# Refining a nanobody against Ignicoccus ribosomal protein S18

The starting design is a 122-residue nanobody (VHH) directed at 30S ribosomal protein S18 from Ignicoccus. All structures and binding outcomes here are computational estimates, and none has been measured.

Target sequence: MLSHIILHYDTSIVALIGDEIVGYAFSAVEVKRGKRCIHLLNIAVDPKFQGIGIGKAMLERIVEIACEKGIDCIVLEVSVANQRAIKFYEANGFKKVDLLKNYYPWGEDAYLMIRNIVKCRA

Starting nanobody: QVQLQESGGGLVQAGGSLRLSCAASGTTFGIVAMGWYRQAPGKEREFVATINDGGSTNYADSVKGRFTISRDNAKNTVYLQMNSLKPEDTAVYYCAVLRLIRGRITEFYLYWGQGTQVTVSS

A model of the two together, with the target as the first chain:
Amino acid sequence: MLSHIILHYDTSIVALIGDEIVGYAFSAVEVKRGKRCIHLLNIAVDPKFQGIGIGKAMLERIVEIACEKGIDCIVLEVSVANQRAIKFYEANGFKKVDLLKNYYPWGEDAYLMIRNIVKCRA
Amino acid sequence: QVQLQESGGGLVQAGGSLRLSCAASGTTFGIVAMGWYRQAPGKEREFVATINDGGSTNYADSVKGRFTISRDNAKNTVYLQMNSLKPEDTAVYYCAVLRLIRGRITEFYLYWGQGTQVTVSS
């Protein structure tokens, strides 16, 4: 069966030095728990360039996009073992709302985390 | 594109102070964060401090309480007040700027200055 990959370029982000990609975020709009949400599929910043806030800036841009599209939340899954990522998301308004047992192919659990979009300002 | 001009480096005795400045010019629309990195001889470039366009700051643990970052938005200029300097602070200090471009895909660009030498004698 042919798999369809839907590229959501309007919710995707790259971070660059010259032509070199040093960070990115991939996301898609989905219905999750009865709400339209941006599903953050992956976000990464090259360790050499962490510190200046690329990750936080990408999340804030995703919030802007959510506001522009009338979207209710941002949702993601994160490994229960990835304490650094969990702390990063919590510092950026995400809350754990579920535990997804055996979420990953290797049997690891994930937290489902959500940030609700409550107020939008230009 | 973005041009960065650092100033304020020099030679100082341990316990002394220096204030670094970095002025951004050229295409300065969309600057969302400004900050400082440093590179000592034989070492990797490391994060020092950042300030975003909302005034939120972050510091490397090694400089907390001694260094203060500030920003003059009207001048597109970031400052680093470095107090209680130690020989371990000896490095080339690089200004860094993160610029957001809201195109069809969202792009963040990271720009570097040329660096200014800070030397702390014991």
């Amino acid at each position: 069966m042919l798999s369809h990959i839907i590229l959501h370029y309007d919710t995707s982000i790259v971070a660059l030095i010259g032509d070199e990609i040093v960070g990115y975020a991939f996301s898609a709009v989905e219905v999750k728990r009865g709400k339209r949400c941006i599903h953050l599929l992956n976000i990464a910043v090259d360790p050499k360039f962490q510190g200046i806030g690329i990750g936080k800036a990408m999340l804030e841009r995703i919030v802007e996009i959510a506001c522009e599209k009338g979207i209710d939340c941002i949702v993601l899954e994160v490994s229960v073992a990835n304490q650094r990522a969990i702390k990063f998301y919590e510092a950026n308004g995400f809350k754990k709302v579920d535990l997804l047992k055996n979420y990953y192919p290797w049997g690891e659990d994930a937290y489902l985390m959500i940030r609700n979009i409550v107020k939008c300002r230009a | 594109q973005v041009q960065l001009q650092e100033s304020g480096g020099g030679l100082v005795q341990a316990g002394g102070s220096l204030r670094l400045s970095c002025a951004a010019s050229g295409t300065t629309f969309g600057i969302v964060a400004m900050g400082w990195y440093r590179q000592a001889p034989g070492k990797e470039r490391e994060f020092v401090a950042t300030i975003n366009d909302g005034g939120s700051t972050n510091y490397a643990d090694s400089v907390k309480g001694r260094f203060t970052i500030s920003r003059d938005n009207a001048k597109n200029t970031v400052y680093l007040q470095m107090n209680s300097l130690k020989p371990e602070d000896t490095a080339v200090y690089y200004c860094a700027v993160l610029r957001l471009i809201r195109g069809r895909i969202t792009e963040f660009y990271l720009y570097w200055g040329q660096g200014t030498q800070v030397t702390v004698s014991s």

Residues are numbered sequentially along each chain, not by an antibody scheme. The binder's CDR3 runs alongside a target strand, where binder T106, F108 and L110 form backbone hydrogen bonds with target S12, V14 and L16. Other CDR3 contacts reach the target helix bearing R61 and E64. Binder framework residues Y37, F47 and W112, together with T50 in CDR2, meet the target loop from F49 to I52.

Each step tests a replacement in the current lead, the best design up to that point.

## Step 1: R102N

When R102N is applied, predicted binding weakens sharply. In CDR3, binder R102 lies against target R61, despite their like charges, and forms a salt bridge with target E64. Asparagine is shorter and neutral, so losing that bridge is a plausible cause, though the variant has no reliable pose to inspect. R102 stays.

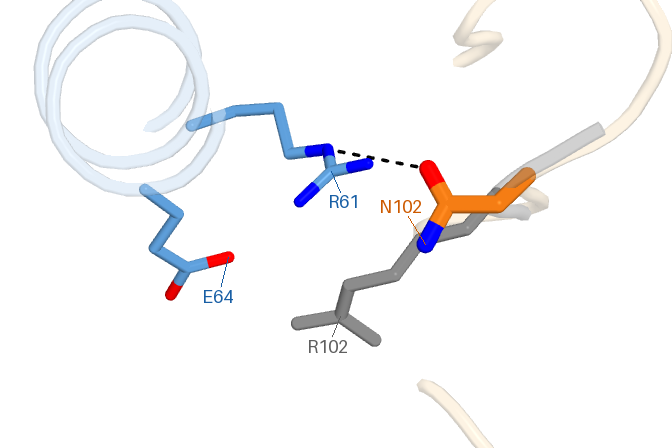
R102N near target R61 and E64, with the old side chain gray, the new one orange and target residues blue. Throughout, dashed lines are the polar contacts of just the one model drawn; the description keeps to bonds found in a majority of the models.

## Step 2: A33W

Given A33W, the model expects greatly diminished binding. Binder A33, in CDR1, only grazes target I52. With tryptophan, the complex cannot be modelled with confidence, perhaps because a large double ring has no room beside the target loop. Alanine is retained.

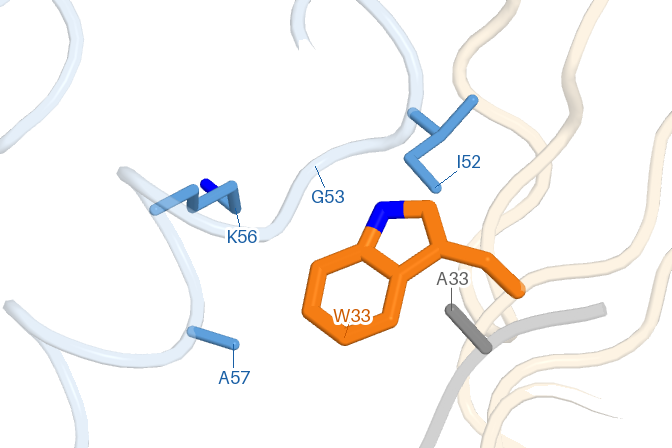
A33W beside target I52, G53, K56 and A57.

## Step 3: R102Q

Here R102Q is examined, and computed binding falls steeply. Glutamine reaches further than asparagine, yet it too leaves the pose uncertain. Neither amide can replace arginine's salt bridge with target E64, which suggests that polarity alone is insufficient here. The lead is unchanged.

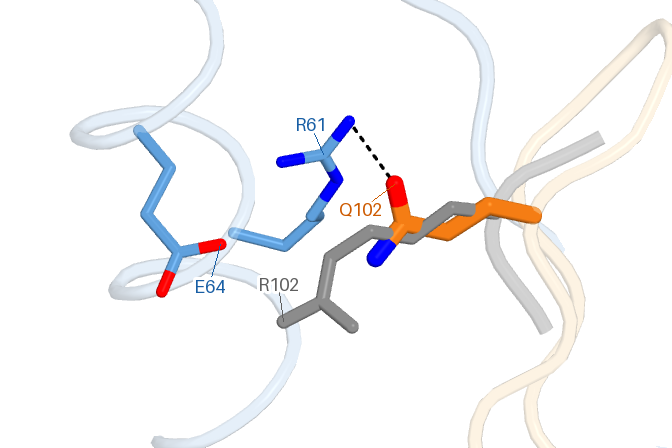
R102Q with target R61 and E64.

## Step 4: T50I

Consider T50I: predicted affinity is much lower than the current lead's. Binder T50 rests against target I52 and hydrogen-bonds to its backbone. Isoleucine keeps the branched shape but trades the hydroxyl for hydrocarbon, and no dependable pose emerges. The missing hydrogen bond or the added bulk could be responsible, and threonine stays.

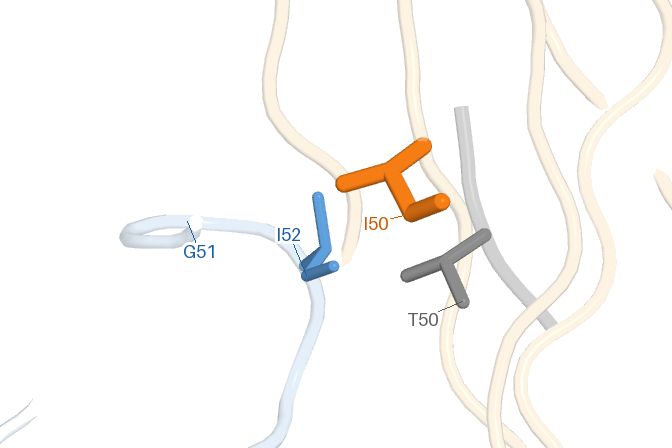
T50I next to target G51 and I52.

## Step 5: L98I

The binder bearing L98I is predicted to hold the target far less well than the current lead. Binder L98, in CDR3, makes a hydrophobic contact with target I54. Isoleucine has the same size but branches closer to the backbone, and the binder's placement becomes uncertain. Shape seems to matter as well as hydrophobicity, so leucine remains.

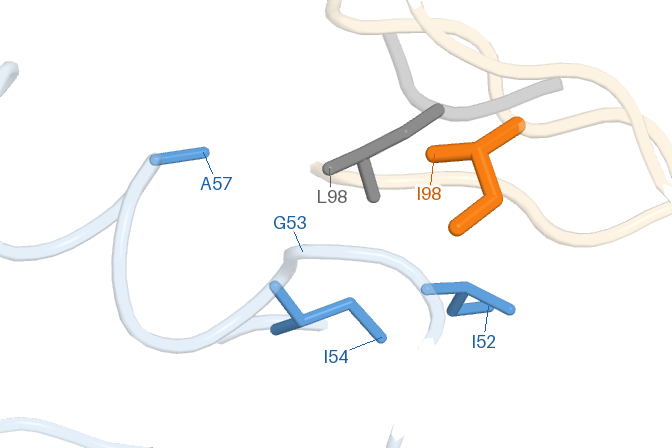
L98I among target I52, G53, I54 and A57.

## Step 6: T106S

If the binder takes on T106S, its engagement with the target will likely be enhanced. Serine preserves what threonine does in this part of CDR3: backbone hydrogen bonds with target S12 and V14, contact with I13 and R61, and a hydrogen bond to R61. These unchanged contacts do not explain the gain, although removing a methyl group may ease a tight fit. T106S enters the lead.

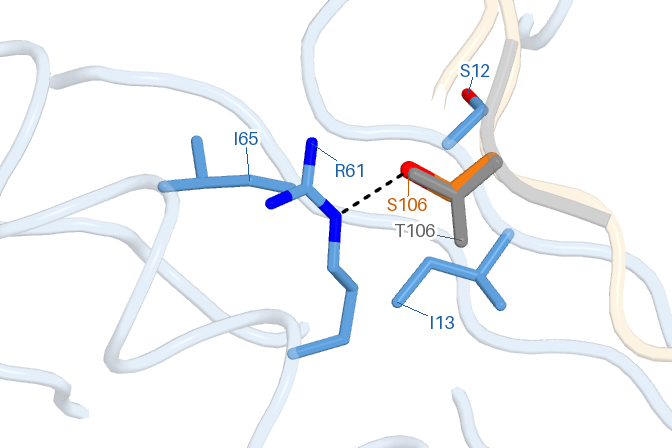
T106S with target S12, I13, R61 and I65.

## Step 7: I105V

When I105V is applied, modelled binding persists about unchanged. In the current lead, CDR3 residue I105 touches target I5, Y9 and S12. The shorter valine keeps Y9 and S12 but no longer reaches I5, a contact that apparently contributes little. With no clear gain, the lead keeps I105.

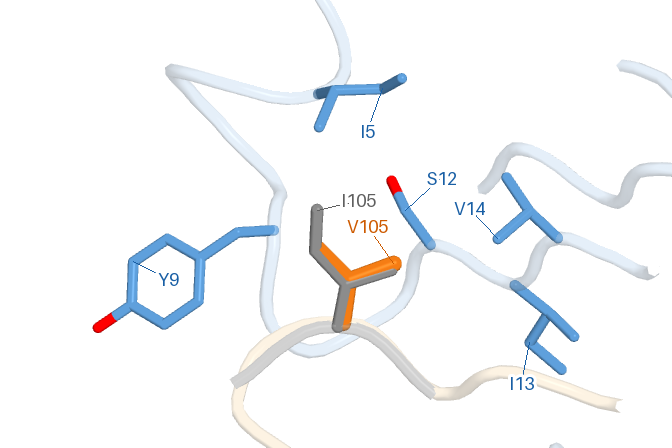
I105V near target I5, Y9 and S12.

## Step 8: E107D

Given E107D, the model expects a large loss of binding. Binder E107, in CDR3, lies across target V14 and L16, both hydrophobic. Aspartate has one less methylene to offer them and holds its charge closer to the paired backbones. That may be the difficulty, but the variant's pose is too uncertain to tell. It is set aside.

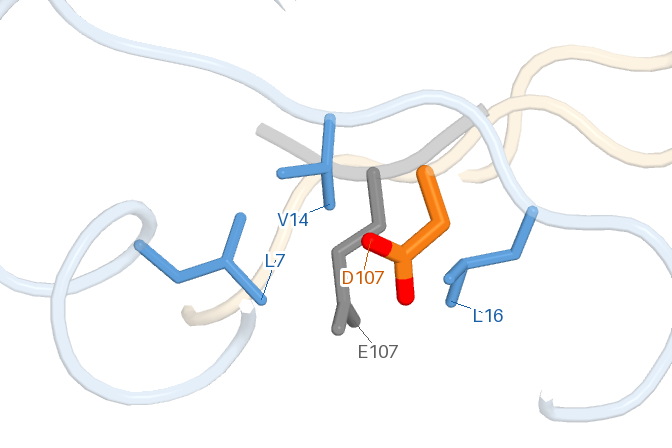
E107D facing target L7, V14 and L16.

## Step 9: E107I

Here E107I is examined, and predicted binding is enhanced. Isoleucine meets the same target residues as glutamate, V14 and L16, while binder W112 gains a contact with target I17. An uncharged hydrocarbon side chain probably suits this greasy face of the strand better than either acid. The lead now carries T106S/E107I.

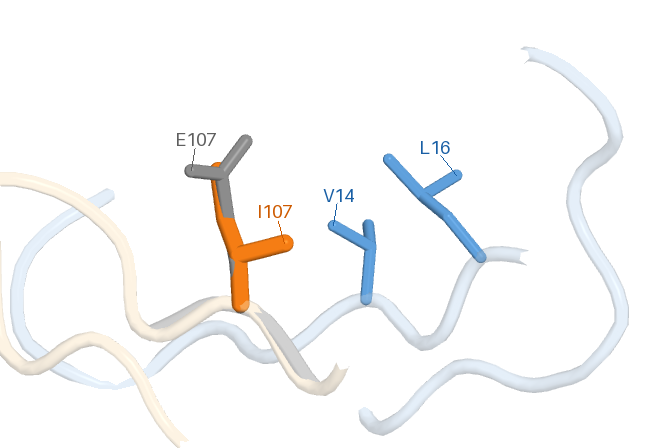
E107I against target V14 and L16.

## Step 10: S106W

Consider S106W: computed affinity drops far below that of the current lead. Binder S106 sits against target I13 and R61 and hydrogen-bonds to the latter. Tryptophan removes the hydroxyl, adds considerable bulk and yields no trustworthy pose. Together with serine's advantage over threonine, this points to limited space between the target's strand and helix. S106 stays.

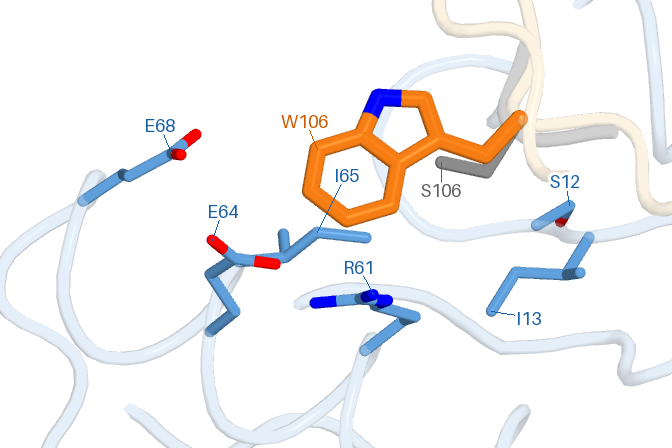
S106W amid target S12, I13, R61, E64 and I65.

## Step 11: L110W

The binder bearing L110W is expected to bind much more weakly than the current lead. Binder L110, late in CDR3, nestles against target I17, F49 and I52. Tryptophan keeps I17 and the backbone bond to target L16, but exchanges F49 and I52 for G53 and I54.

Although binder W112 gains target I52, binder Y37 and T50 lose their hydrogen bonds to the backbone of target Q50 and I52, respectively, and binder F47 leaves target G51. The larger ring appears to disturb the neighboring grip on the loop. Leucine is kept.

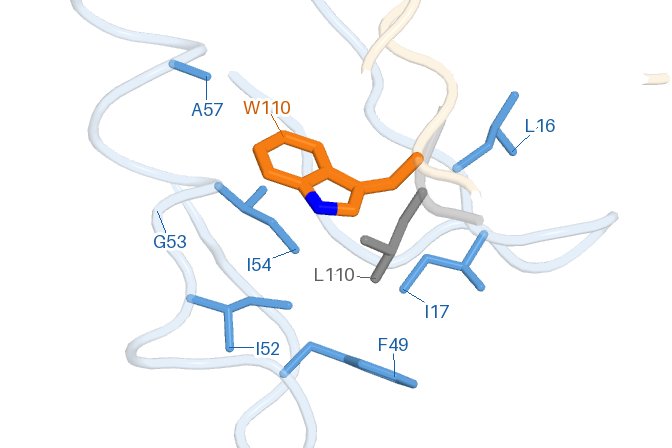
L110W with target I17, F49, I52, G53 and I54.

## Step 12: A96M

If the binder takes on A96M, its engagement will likely be impaired. At the base of CDR3, alanine and methionine alike only brush target I52. Elsewhere, binder T50 loses its hydrogen bond to that residue's backbone, and binder L98 and W112 lose touch with target I54 and I17, respectively. The longer side chain seems to unsettle its neighbors while adding nothing itself, so A96 remains.

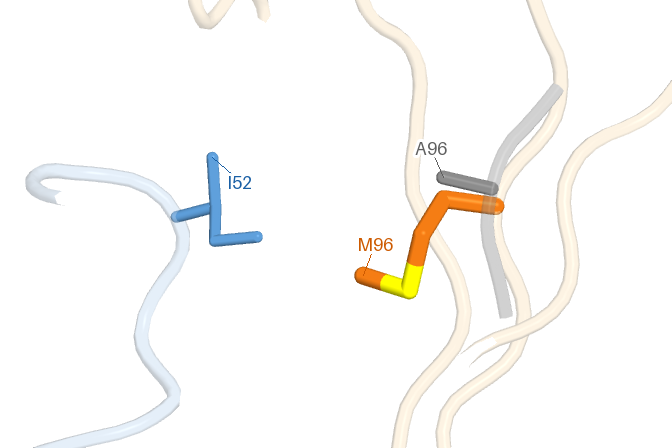
A96M near target I52.

## Step 13: S106G

When S106G is applied, predicted binding weakens greatly, and the pose becomes unreliable. Glycine gives up serine's side chain, with its capacity to hydrogen-bond to target R61, and makes the backbone more flexible where it pairs with the target strand. Smallness alone is evidently insufficient: the variants suggest a need for a compact side chain with a hydroxyl. Serine is retained.

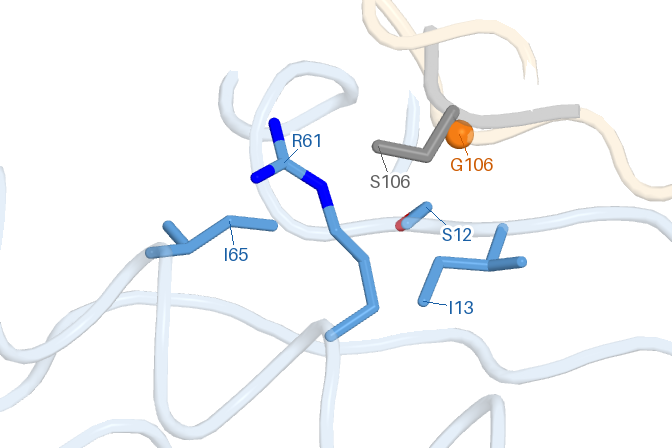
S106G beside target S12, I13, R61 and I65.

## Step 14: L110A

Given L110A, the model expects diminished binding. Alanine keeps the backbone bond to target L16 and the contact with I17, but cannot reach F49 or I52. Binder T50 also lets go of target I52, and binder W112 of target I17. Since both alanine and tryptophan fall short, a medium-sized hydrophobic residue seems the best fit, and L110 stays.

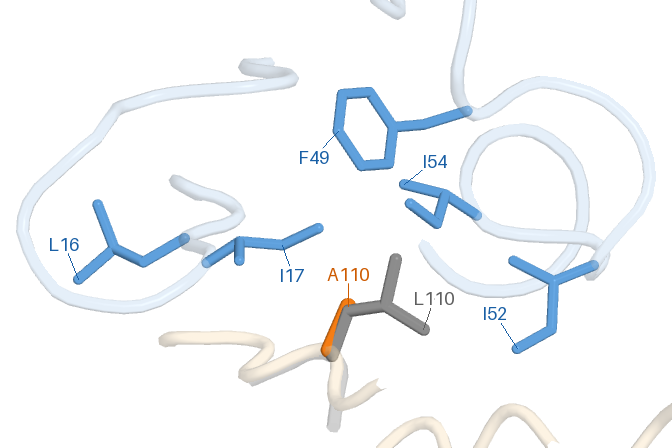
L110A with target L16, I17, F49 and I52.

## Step 15: F108I

Here F108I is examined, and computed binding improves. In CDR3, binder F108 occupies a largely hydrophobic patch formed by target I13, A15, A57, M58 and R61. Isoleucine retains all but R61, and keeps the backbone bonds to target V14 and L16.

Binder L98 gains contact with target I52 and G53. Meanwhile, binder Y37 and S106 lose hydrogen bonds to the backbone of target I52 and S12, respectively, and binder L110 loses touch with target I52. These mixed changes offer no single explanation, though the smaller side chain may let CDR3 settle more closely. The lead becomes T106S/E107I/F108I.

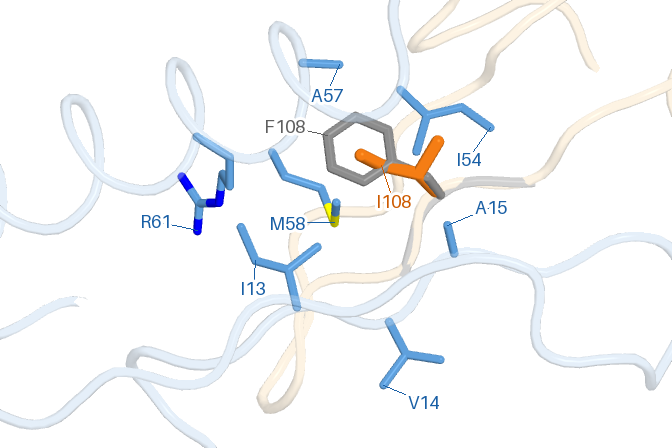
F108I among target I13, A15, A57, M58 and R61.

## Step 16: L98Q

Consider L98Q: predicted affinity is lowered substantially. Binder L98 now covers target I52, G53 and I54, whereas glutamine merely skims A57 and the binder shifts. Binder Y37 trades its hydrogen bonds to the backbone of target F49 and Q50 for one to I52, and binder F47 loses target G51. Binder I105 and S106 regain target S12, without making up the loss. A polar amide probably suits leucine's nonpolar site poorly, and the lead is unchanged.

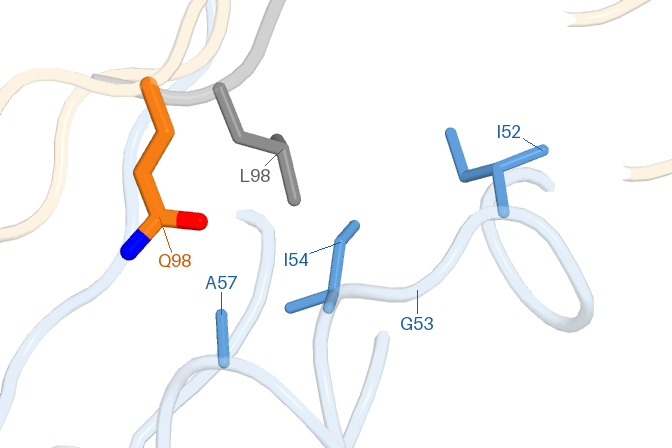
L98Q near target I52, G53, I54 and A57.

## Step 17: L98G

The binder bearing L98G is predicted to stick far less well than the current lead. Glycine makes no lasting contact in place of leucine's hold on target I52, G53 and I54. Binder L110 picks up target I54, and binder S106 regains its backbone bond to target S12, but these do not compensate. Alongside isoleucine and glutamine, this suggests that leucine's bulk, shape and hydrophobicity all count. L98 stays.

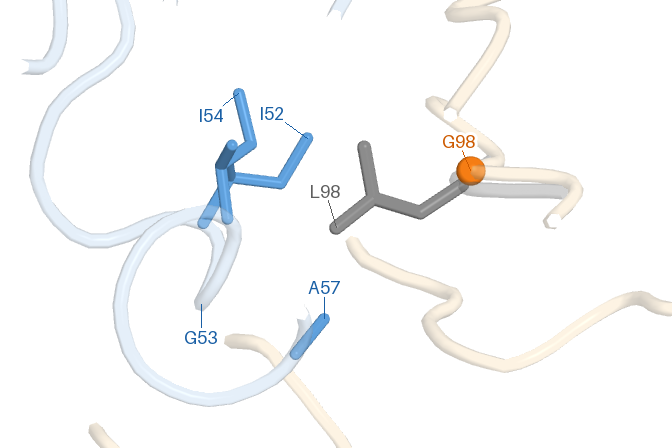
L98G with target I52, G53, I54 and A57.

## Step 18: I107L

If the binder takes on I107L, its engagement will likely be preserved at about the same level. In the current lead, binder I107 leans on target L16, while leucine only lightly touches V14 and L16. This position appears to care more about hydrophobic character than exact branching. The lead keeps I107.

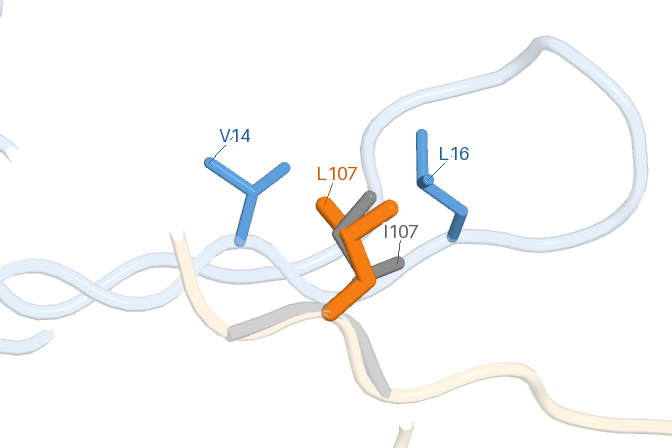
I107L beside target V14 and L16.

## The resulting design

The best design overall carries T106S/E107I/F108I. It is predicted to bind far better than the starting nanobody, and its interface is modelled with confidence.

Final nanobody: QVQLQESGGGLVQAGGSLRLSCAASGTTFGIVAMGWYRQAPGKEREFVATINDGGSTNYADSVKGRFTISRDNAKNTVYLQMNSLKPEDTAVYYCAVLRLIRGRISIIYLYWGQGTQVTVSS

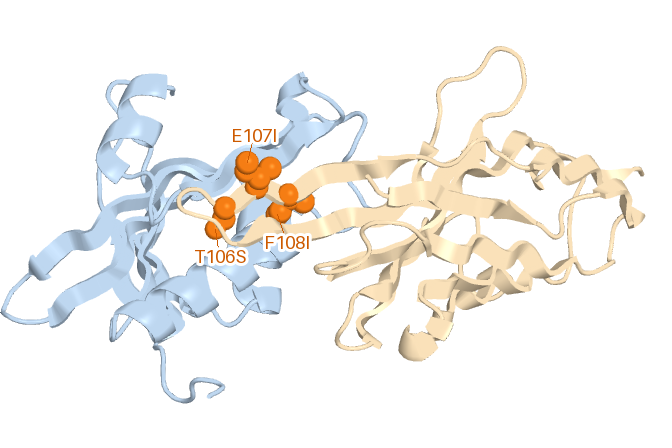
The whole final complex, with the target pale blue, the binder pale orange and side chains that differ from the start as orange spheres.

## What this target wants from a binder

The predictions favor a CDR3 that pairs with the target backbone at V14 and L16 through binder positions 106, 108 and 110. Along this stretch, they favor serine at 106 near target R61, isoleucine or leucine at 107 over target L16, and isoleucine at 108 between the target's strand and helix. Position 105 accepts isoleucine or valine.

Around the target segment from F49 to I54, they favor leucine at binder positions 98 and 110, threonine at 50, and small alanines at 33 and 96. Binder Y37, F47 and W112 also hold this region, though their importance is untested. Arginine is preferred at binder 102, where it pairs with target E64.

The changes to avoid, by these predictions, are added bulk at binder 33, 96, 106 or 110, stripped-down side chains at 98, 106 or 110, an acid at 107, and a neutral amide at 98 or 102. Even modest replacements such as L98I and T50I are expected to cost a great deal of affinity.